# Fitting a helical minibinder to a RelE/ParE family toxin

This site posed a problem of mixed chemistry. Leucine, valine and phenylalanine side chains lay among lysines, arginines and polar groups, so a binder had to cover greasy surface while leaving the nearby charges with either a partner or access to water. The target was a RelE/ParE family toxin from a type II toxin-antitoxin system of Sphingomonadaceae.

The target sequence, possibly one domain of the protein: MYQVTFYETNGGNEVVLDFLRSLPHSDRKIVGEDLKALQFGYPLGMPLCRHLRSQIWELRSSLPSKREVRLLFFFHGASQQIIVLHGFIKTSRTTPKSDIDLAERRKKEFQ

The starting binder, 85 residues long: MKEIKELIDELKFLLALLEFQMQKIEKNGLSAEKAKKKFEKILKEAIEIFNKYGFPVPAFKLKNIKSAKELYEFLEEFAKEAEKQ

Predicted structure:
Amino acid sequence: MYQVTFYETNGGNEVVLDFLRSLPHSDRKIVGEDLKALQFGYPLGMPLCRHLRSQIWELRSSLPSKREVRLLFFFHGASQQIIVLHGFIKTSRTTPKSDIDLAERRKKEFQ
Amino acid sequence: MKEIKELIDELKFLLALLEFQMQKIEKNGLSAEKAKKKFEKILKEAIEIFNKYGFPVPAFKLKNIKSAKELYEFLEEFAKEAEKQ
Repeated sequence: MYQVTFYETNGGNEVVLDFLRSLPHSDRKIVGEDLKALQFGYPLGMPLCRHLRSQIWELRSSLPSKREVRLLFFFHGASQQIIVLHGFIKTSRTTPKSDIDLAERRKKEFQ
Repeated sequence: MKEIKELIDELKFLLALLEFQMQKIEKNGLSAEKAKKKFEKILKEAIEIFNKYGFPVPAFKLKNIKSAKELYEFLEEFAKEAEKQ
């Protein structure tokens, strides 16, 4: 079973968890449930997960608020971790390049 | 009541975080020092949530909890009983 890790900056700031804490209560409850589903081998693919690039996946929770909350994550196979790199609210039809670039920079920290 | 539902939703998010943390401890994925710091942050959040929603007795009881497992059991039991309301 893959363990869930939320990215923290070098200073120990819980940037991903803080993003989740900013969401409405019912939304972040469902995101937590979806992360648990991933741990038990939930089938990868639409509608819940989408592969972007560089082994980065996008979690696409179905939320009561209708917010398009996205979590960018990757599977670190050597440690059997799901590492959640970045969270954002998607306002365009495509995932912004800046959000993907941020996730890729953070992923490089895990070599 | 709407406020009790919101409280339950907040507690269920914390329960998910505690579950992730306990899983890491079981697999030696967290040092004892880091595990303690993460537990203390979640405990503080739980106390703040109970005070925010007007439940000072549970908030006070939480101050005596010493482990992620104890916190998980306390929050789970409270959420379960609150859902019966």

All structures and binding outcomes described here came from computation, and none was measured in an experiment.

The binder's first helix made most of the contacts, running from target His25 past Leu20 and Phe6 to the target's N-terminal strand. Its second helix added mainly salt bridges. Each trial changed the best binder so far, called the template, and was compared with it.

## Charged partners and the N-terminal strand

Trial 1 made E10D+K41N. In the binder's first helix, Glu10 formed a salt bridge with target Arg28 and both touched and hydrogen-bonded to His25. In the second, Lys41 paired with target Glu14. The variant scored about level with the template and was set aside. The shorter Asp10 kept the same partners, whereas Asn41 made no lasting contact, suggesting that the Glu14 bridge contributed little or that the two changes offset each other.

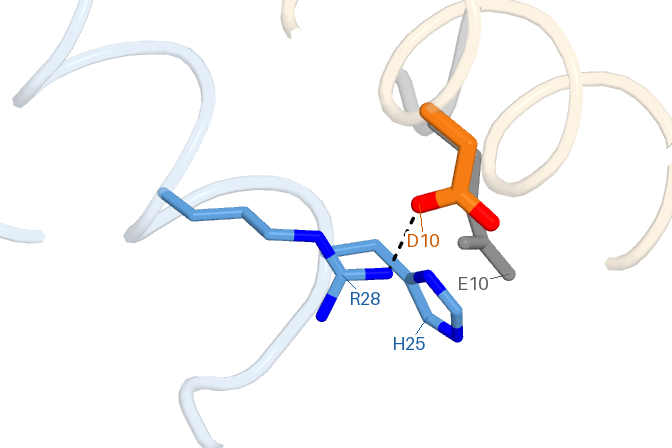
E10D beside target His25 and Arg28, with the old side chain in gray, the new one in orange and target residues in blue. Each close-up shows one of several predicted models, with close polar atoms joined by dashes; only those that persist from model to model count as bonds in the text.

Trial 2 combined the same shortening with a charge reversal, E10D+K24E. Binder Lys24, late in the first helix, lay against target Gln3 and Thr5 and hydrogen-bonded to Thr5 and the Val4 backbone. The pair was expected to help and became the template. Asp10 again kept its partners, Glu24 touched only Gln3, and binder Lys5 and Asp9 gained hydrogen bonds to target Ser26. Less positive charge may have suited this lysine- and arginine-rich site, although neither change was tested alone.

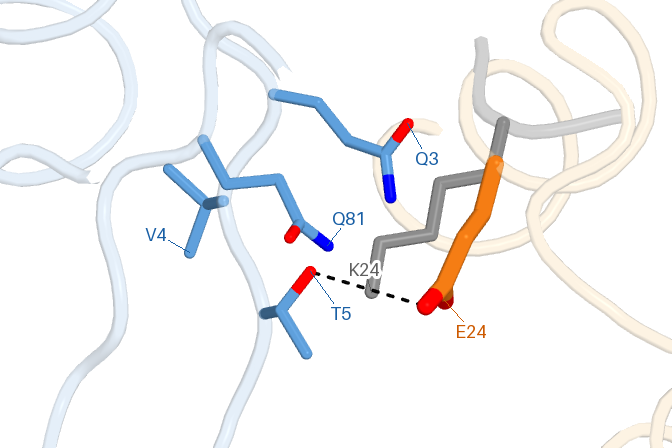
K24E with target Gln3, Val4, Thr5 and Gln81.

## The hydrophobic center and the Arg21 flank

In trial 3, F13W+Q23Y enlarged two first-helix residues. Phe13 rested on target Leu20 and Arg28, while Gln23 touched target Met1 and hydrogen-bonded to Gln39. The result scored below the template. Trp13 additionally reached target Leu17 and Gly32, but Tyr23 traded both earlier partners for Gln3, and the binder's own Leu17 lost contact with target Phe6. The wider reach of tryptophan apparently did not make up for those losses.

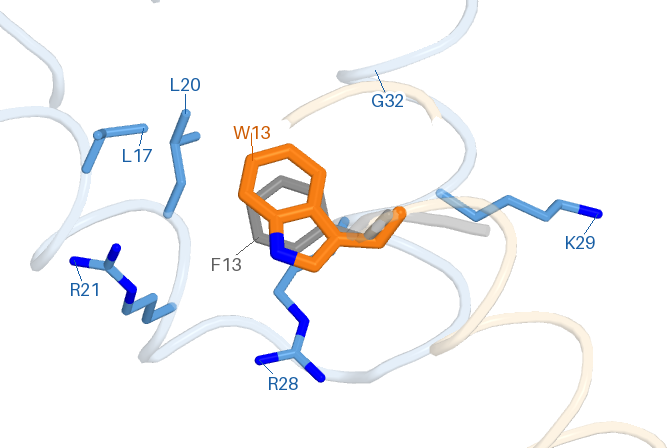
F13W among target Leu17, Leu20, Arg21, Arg28, Lys29 and Gly32.

Trial 4 replaced two glutamates with aromatics, E6Y+E45W. Glu6, early in the binder's first helix, touched target His25, and Glu45, in the second, formed a salt bridge with target Arg21. No net effect was predicted, so the template stayed. Tyr6 lay against His25 and Trp45 against Arg21, which now paired with binder Glu48. Both changes could have been harmless, or one could have masked the other.

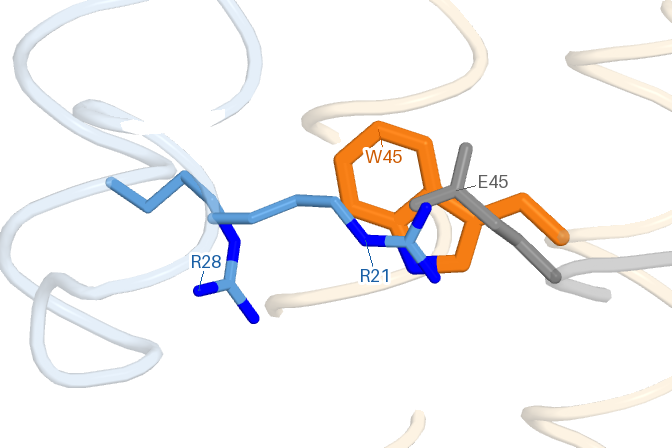
E45W near target Arg21 and Arg28.

Trial 5 tested F20G+E45F. Besides replacing the acidic partner of target Arg21, it removed the first-helix Phe20 ring, which nestled among target Val4, Phe6, Leu35, Lys36 and Gln39. This variant scored far below the template, and no reliable bound arrangement emerged. Glycine would leave that patch uncovered and tends to destabilize helices, making it a plausible cause, though E45F may have contributed.

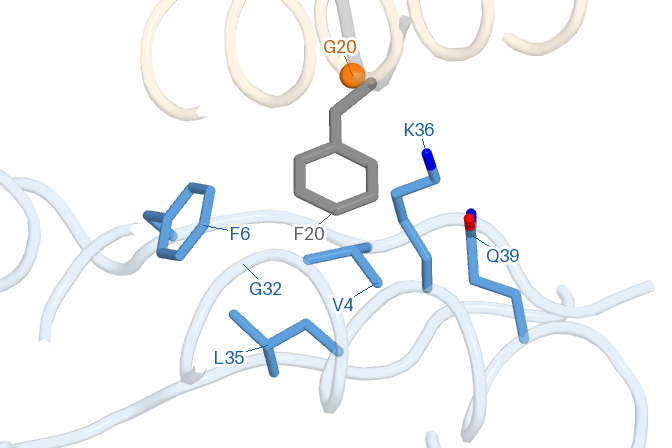
F20G laid onto the earlier design's pose, with target Val4, Phe6, Gly32, Leu35, Lys36 and Gln39.

Both changes in trial 6, E45L+Y53H, lay in the second helix, where Glu45 paired with target Arg21 and Tyr53 hydrogen-bonded to target His25. Together they were expected to hurt badly. The complex was too uncertain for its contacts to be read. Leucine could not form a salt bridge, and the shorter histidine might have disturbed local packing, but their effects could not be separated.

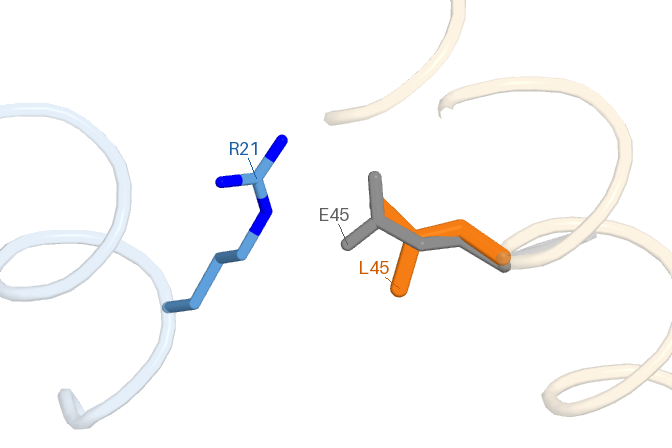
E45L overlaid on the earlier design's pose beside target Arg21.

## Polar contacts around the rim

Trial 7 made a single change, D9N. Binder Asp9 sat in the first helix against target His25, Ser26 and Lys29, with a hydrogen bond to Ser26 and a salt bridge to Lys29. The amide version scored far below the template. Asn9 still touched all three residues but made neither polar interaction, and binder Lys5 also lost its bond to Ser26. Because aspartate and asparagine are nearly the same size, the loss pointed to charge and hydrogen bonding.

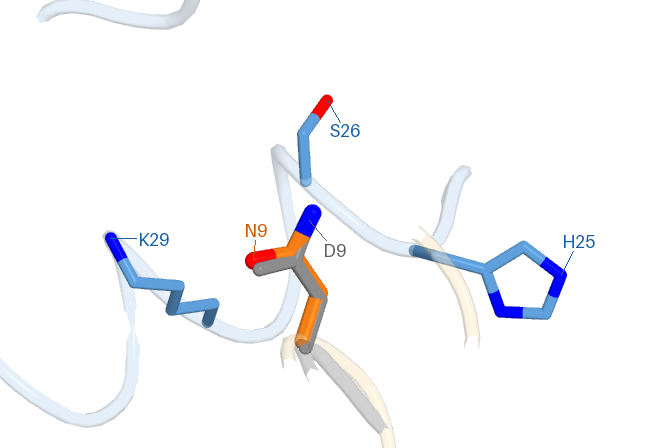
D9N facing target His25, Ser26 and Lys29.

Trial 8, Q23I, put a branched hydrocarbon where binder Gln23 had touched target Met1 and hydrogen-bonded to Gln39. It was expected to hurt severely. Ile23 contacted target Gln3 instead, and farther along the helix, binder Lys5 and Asp9 lost their bonds to target Ser26. The glutamine amide may have helped seat the whole helix, a job that isoleucine's nonpolar side chain could not take over.

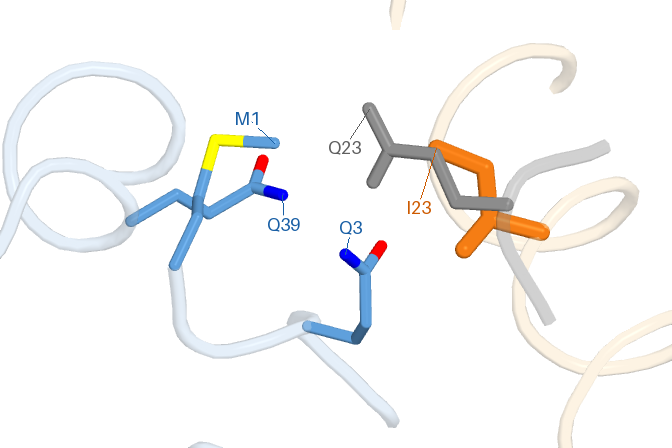
Q23I with target Met1, Gln3 and Gln39.

Trial 9 took E6Y by itself, replacing the binder glutamate that lay against target His25. It scored above the template and was carried forward. Tyr6 touched the same histidine, and binder Lys5 no longer sat close to the like charge of target Lys29, although that proximity returned in later models. An aromatic ring probably offered histidine a better packing surface. Since trial 4 had used the same template, E45W appeared to have cancelled this benefit there.

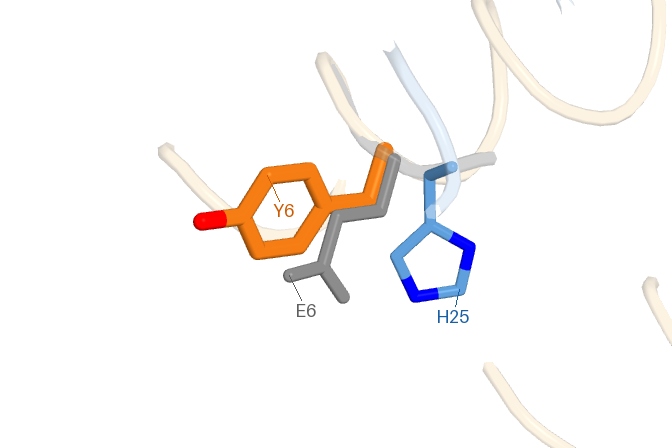
E6Y next to target His25.

In trial 10, E45D shortened the second-helix glutamate that both lay along target Arg21 and paired with its charge. The variant fell below the template. Asp45 preserved the salt bridge but lost the packing. Tryptophan had earlier supplied packing without charge, so glutamate may have suited this position by providing both.

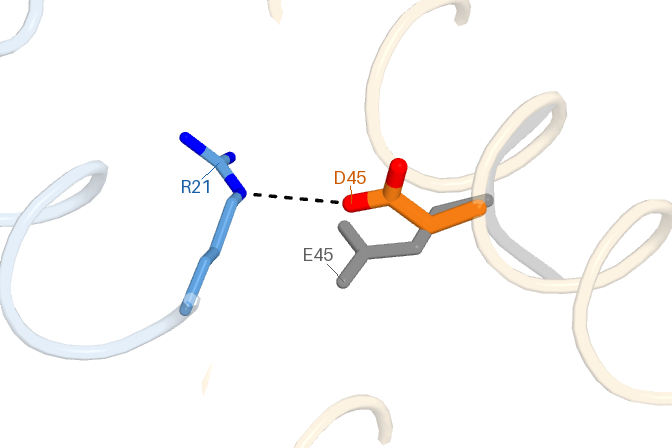
E45D next to target Arg21.

## The Gly32 surface and the binder's loop

Trial 11 introduced A16I+Y53F. Ala16, midway along the binder's first helix, touched only target Gly32, while Tyr53 hydrogen-bonded to target His25. This combination scored above the template and replaced it. Ile16 spread across target Gly32, Glu33 and Lys36, binder Phe13 gained contact with target Lys29, and Phe53, lacking the hydroxyl, only grazed His25. The links from binder Lys5 to target Ser26 and from binder Lys34 to target Glu8 disappeared. Glycine leaves room on a helix surface, and filling it plausibly outweighed these losses, but neither change was isolated.

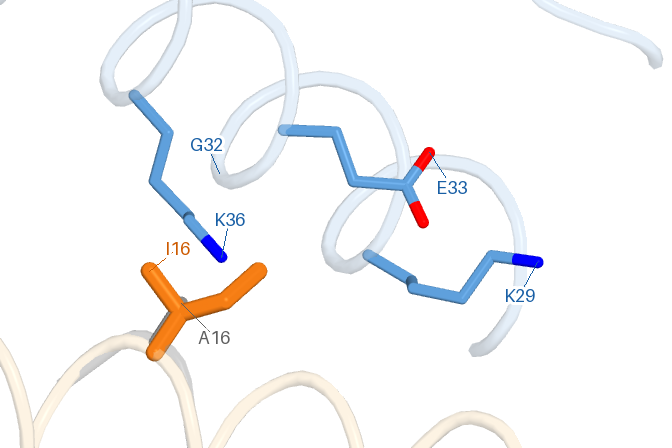
A16I opposite target Lys29, Gly32, Glu33 and Lys36.

Trial 12 made G29L in a binder loop, where glycine had no consistent contact with the target. It was expected to make little difference and was not kept. Leu29 reached target Gln3 and Gln81, and binder Lys34 regained its bridge to target Glu8. These added contacts did not explain the unchanged outcome.

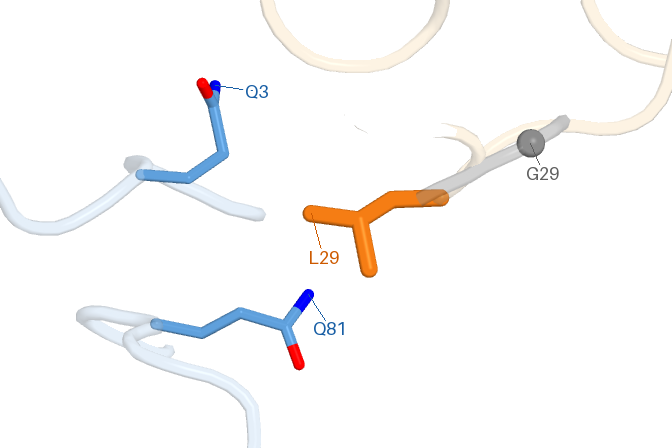
G29L near target Gln3 and Gln81, with the old binder laid onto the new pose.

## Along the face of the first helix

Trial 13 tried F13Y+Q23R. Binder Phe13 now lay against target Leu20, Arg28 and Lys29, and Gln23 still engaged target Met1 and Gln39. The pair scored far below the template, with no dependable placement on the target. A tyrosine hydroxyl may have been costly to bury, and arginine would have brought bulk and charge to a position already sensitive to replacement. Either could have been responsible.

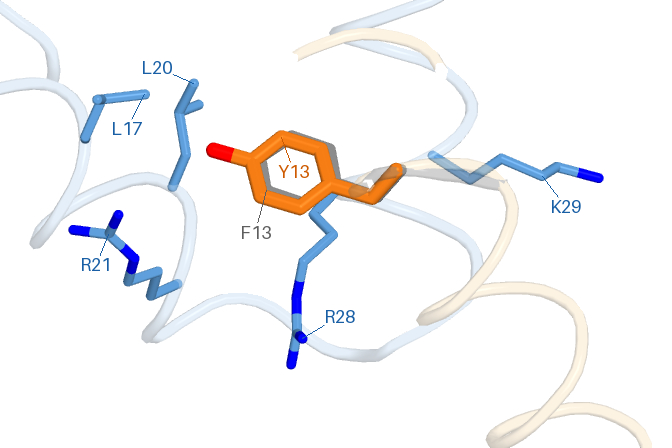
F13Y superimposed on the earlier design's pose, with target Leu17, Leu20, Arg21, Arg28 and Lys29.

Trial 14, D9E+Q23S, lengthened the binder acid that bonded to target Ser26 and Lys29 and shortened the residue that bonded to target Gln39. These changes were expected to hurt greatly, and the binding geometry was unresolved. Charge and polarity had been preserved, which suggested that reach mattered at one or both positions.

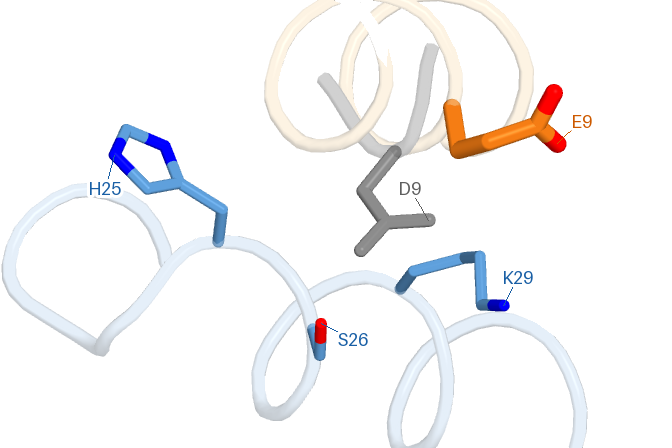
D9E laid onto the earlier design's pose beside target His25, Ser26 and Lys29.

Trial 15 made F20L+Q23Y at neighboring turns of the binder helix. Phe20 covered the patch around target Val4, Phe6 and Leu35, and Gln23 met target Met1 and Gln39. The variant landed far below the template and yielded no trustworthy contacts. Leucine, though hydrophobic, may have filled the patch less fully than a flat ring, but losing the glutamine could also have accounted for the result.

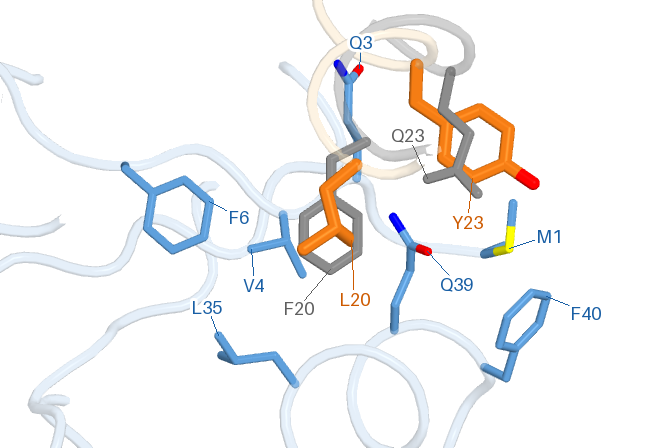
F20L+Q23Y with target Met1, Gln3, Val4, Phe6, Leu35, Gln39 and Phe40.

In trial 16, F13Q+E24Q placed glutamine at two binder positions. Phe13 rested on target Leu20, Arg28 and Lys29, while Glu24 touched target Gln3 and shared a backbone hydrogen bond with it. The design scored far below the template and could not be positioned with confidence. A polar amide was probably a poor substitute for a ring against leucine and the hydrocarbon stems of basic residues, although neutralizing Glu24 may also have mattered.

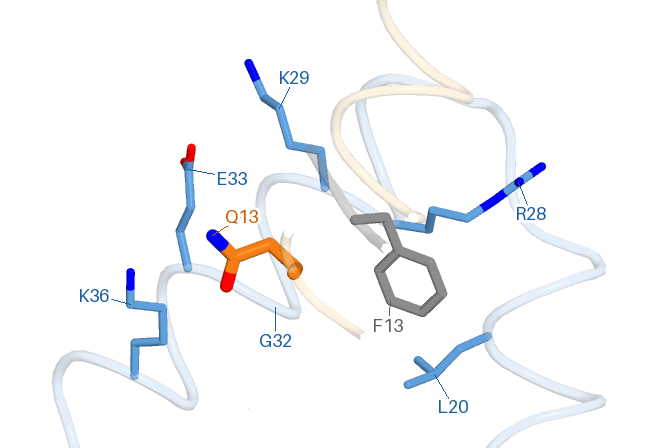
F13Q overlaid on the earlier design's pose, with target Leu20, Arg28, Lys29, Gly32, Glu33 and Lys36.

Trial 17 paired F20H+K27G. Binder Phe20 sat among target Val4, Phe6, Leu35, Lys36 and Gln39, whereas Lys27, at the end of the helix, merely brushed target Met1. The combination was expected to hurt substantially, and its bound structure remained uncertain. Histidine's smaller, more polar ring likely matched the hydrophobic patch poorly, while glycine may have loosened the helix end.

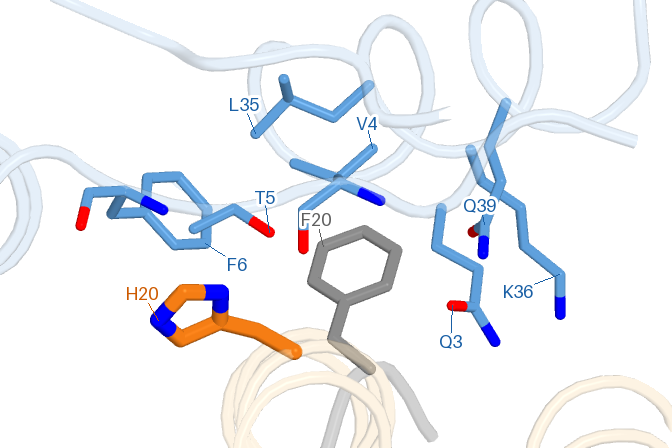
F20H among target Gln3, Val4, Thr5, Phe6, Leu35, Lys36 and Gln39.

## The whole interface

The best design was the template from trial 11, carrying E6Y+E10D+A16I+K24E+Y53F. It scored far above the starting binder, and its interface was predicted with confidence.

Its sequence: MKEIKYLIDDLKFLLILLEFQMQEIEKNGLSAEKAKKKFEKILKEAIEIFNKFGFPVPAFKLKNIKSAKELYEFLEEFAKEAEKQ

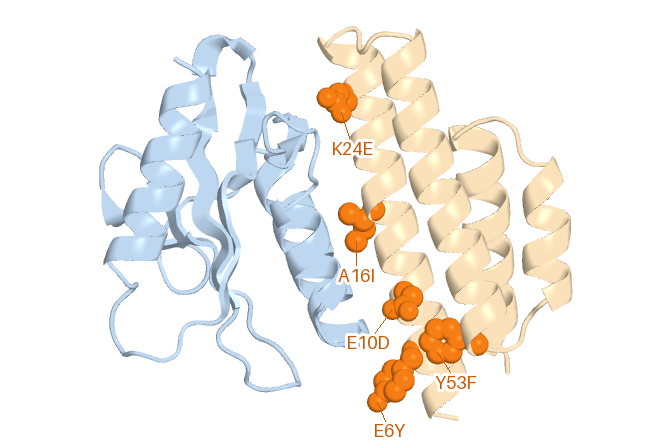
The final complex, with the target in pale blue, the binder in pale orange and side chains that differ from the start as orange spheres.

The predictions favored a binder helix with a hydrophobic middle and closely fitted polar groups on either side. Binder Phe13, Ile16, Leu17 and Phe20 formed that middle, covering target Leu20, Gly32, Phe6 and Leu35. Every variant that replaced either phenylalanine scored below its template, though each also carried a second change.

Single changes gave the firmest guidance. They favored aspartate at binder position 9 for target Ser26 and Lys29, glutamine at 23 for target Gln39, glutamate at 45 for target Arg21, and tyrosine at 6 against target His25. Binder Asp10 with Glu24, and Ile16 with Phe53, were supported only as pairs.

The predictions argued against neutralizing binder Asp9, making Gln23 hydrophobic or shortening Glu45, and less directly against smaller or more polar residues at 13 and 20. Extra contacts alone were not enough: the favored designs added packing while keeping the central rings and these polar partnerships in place.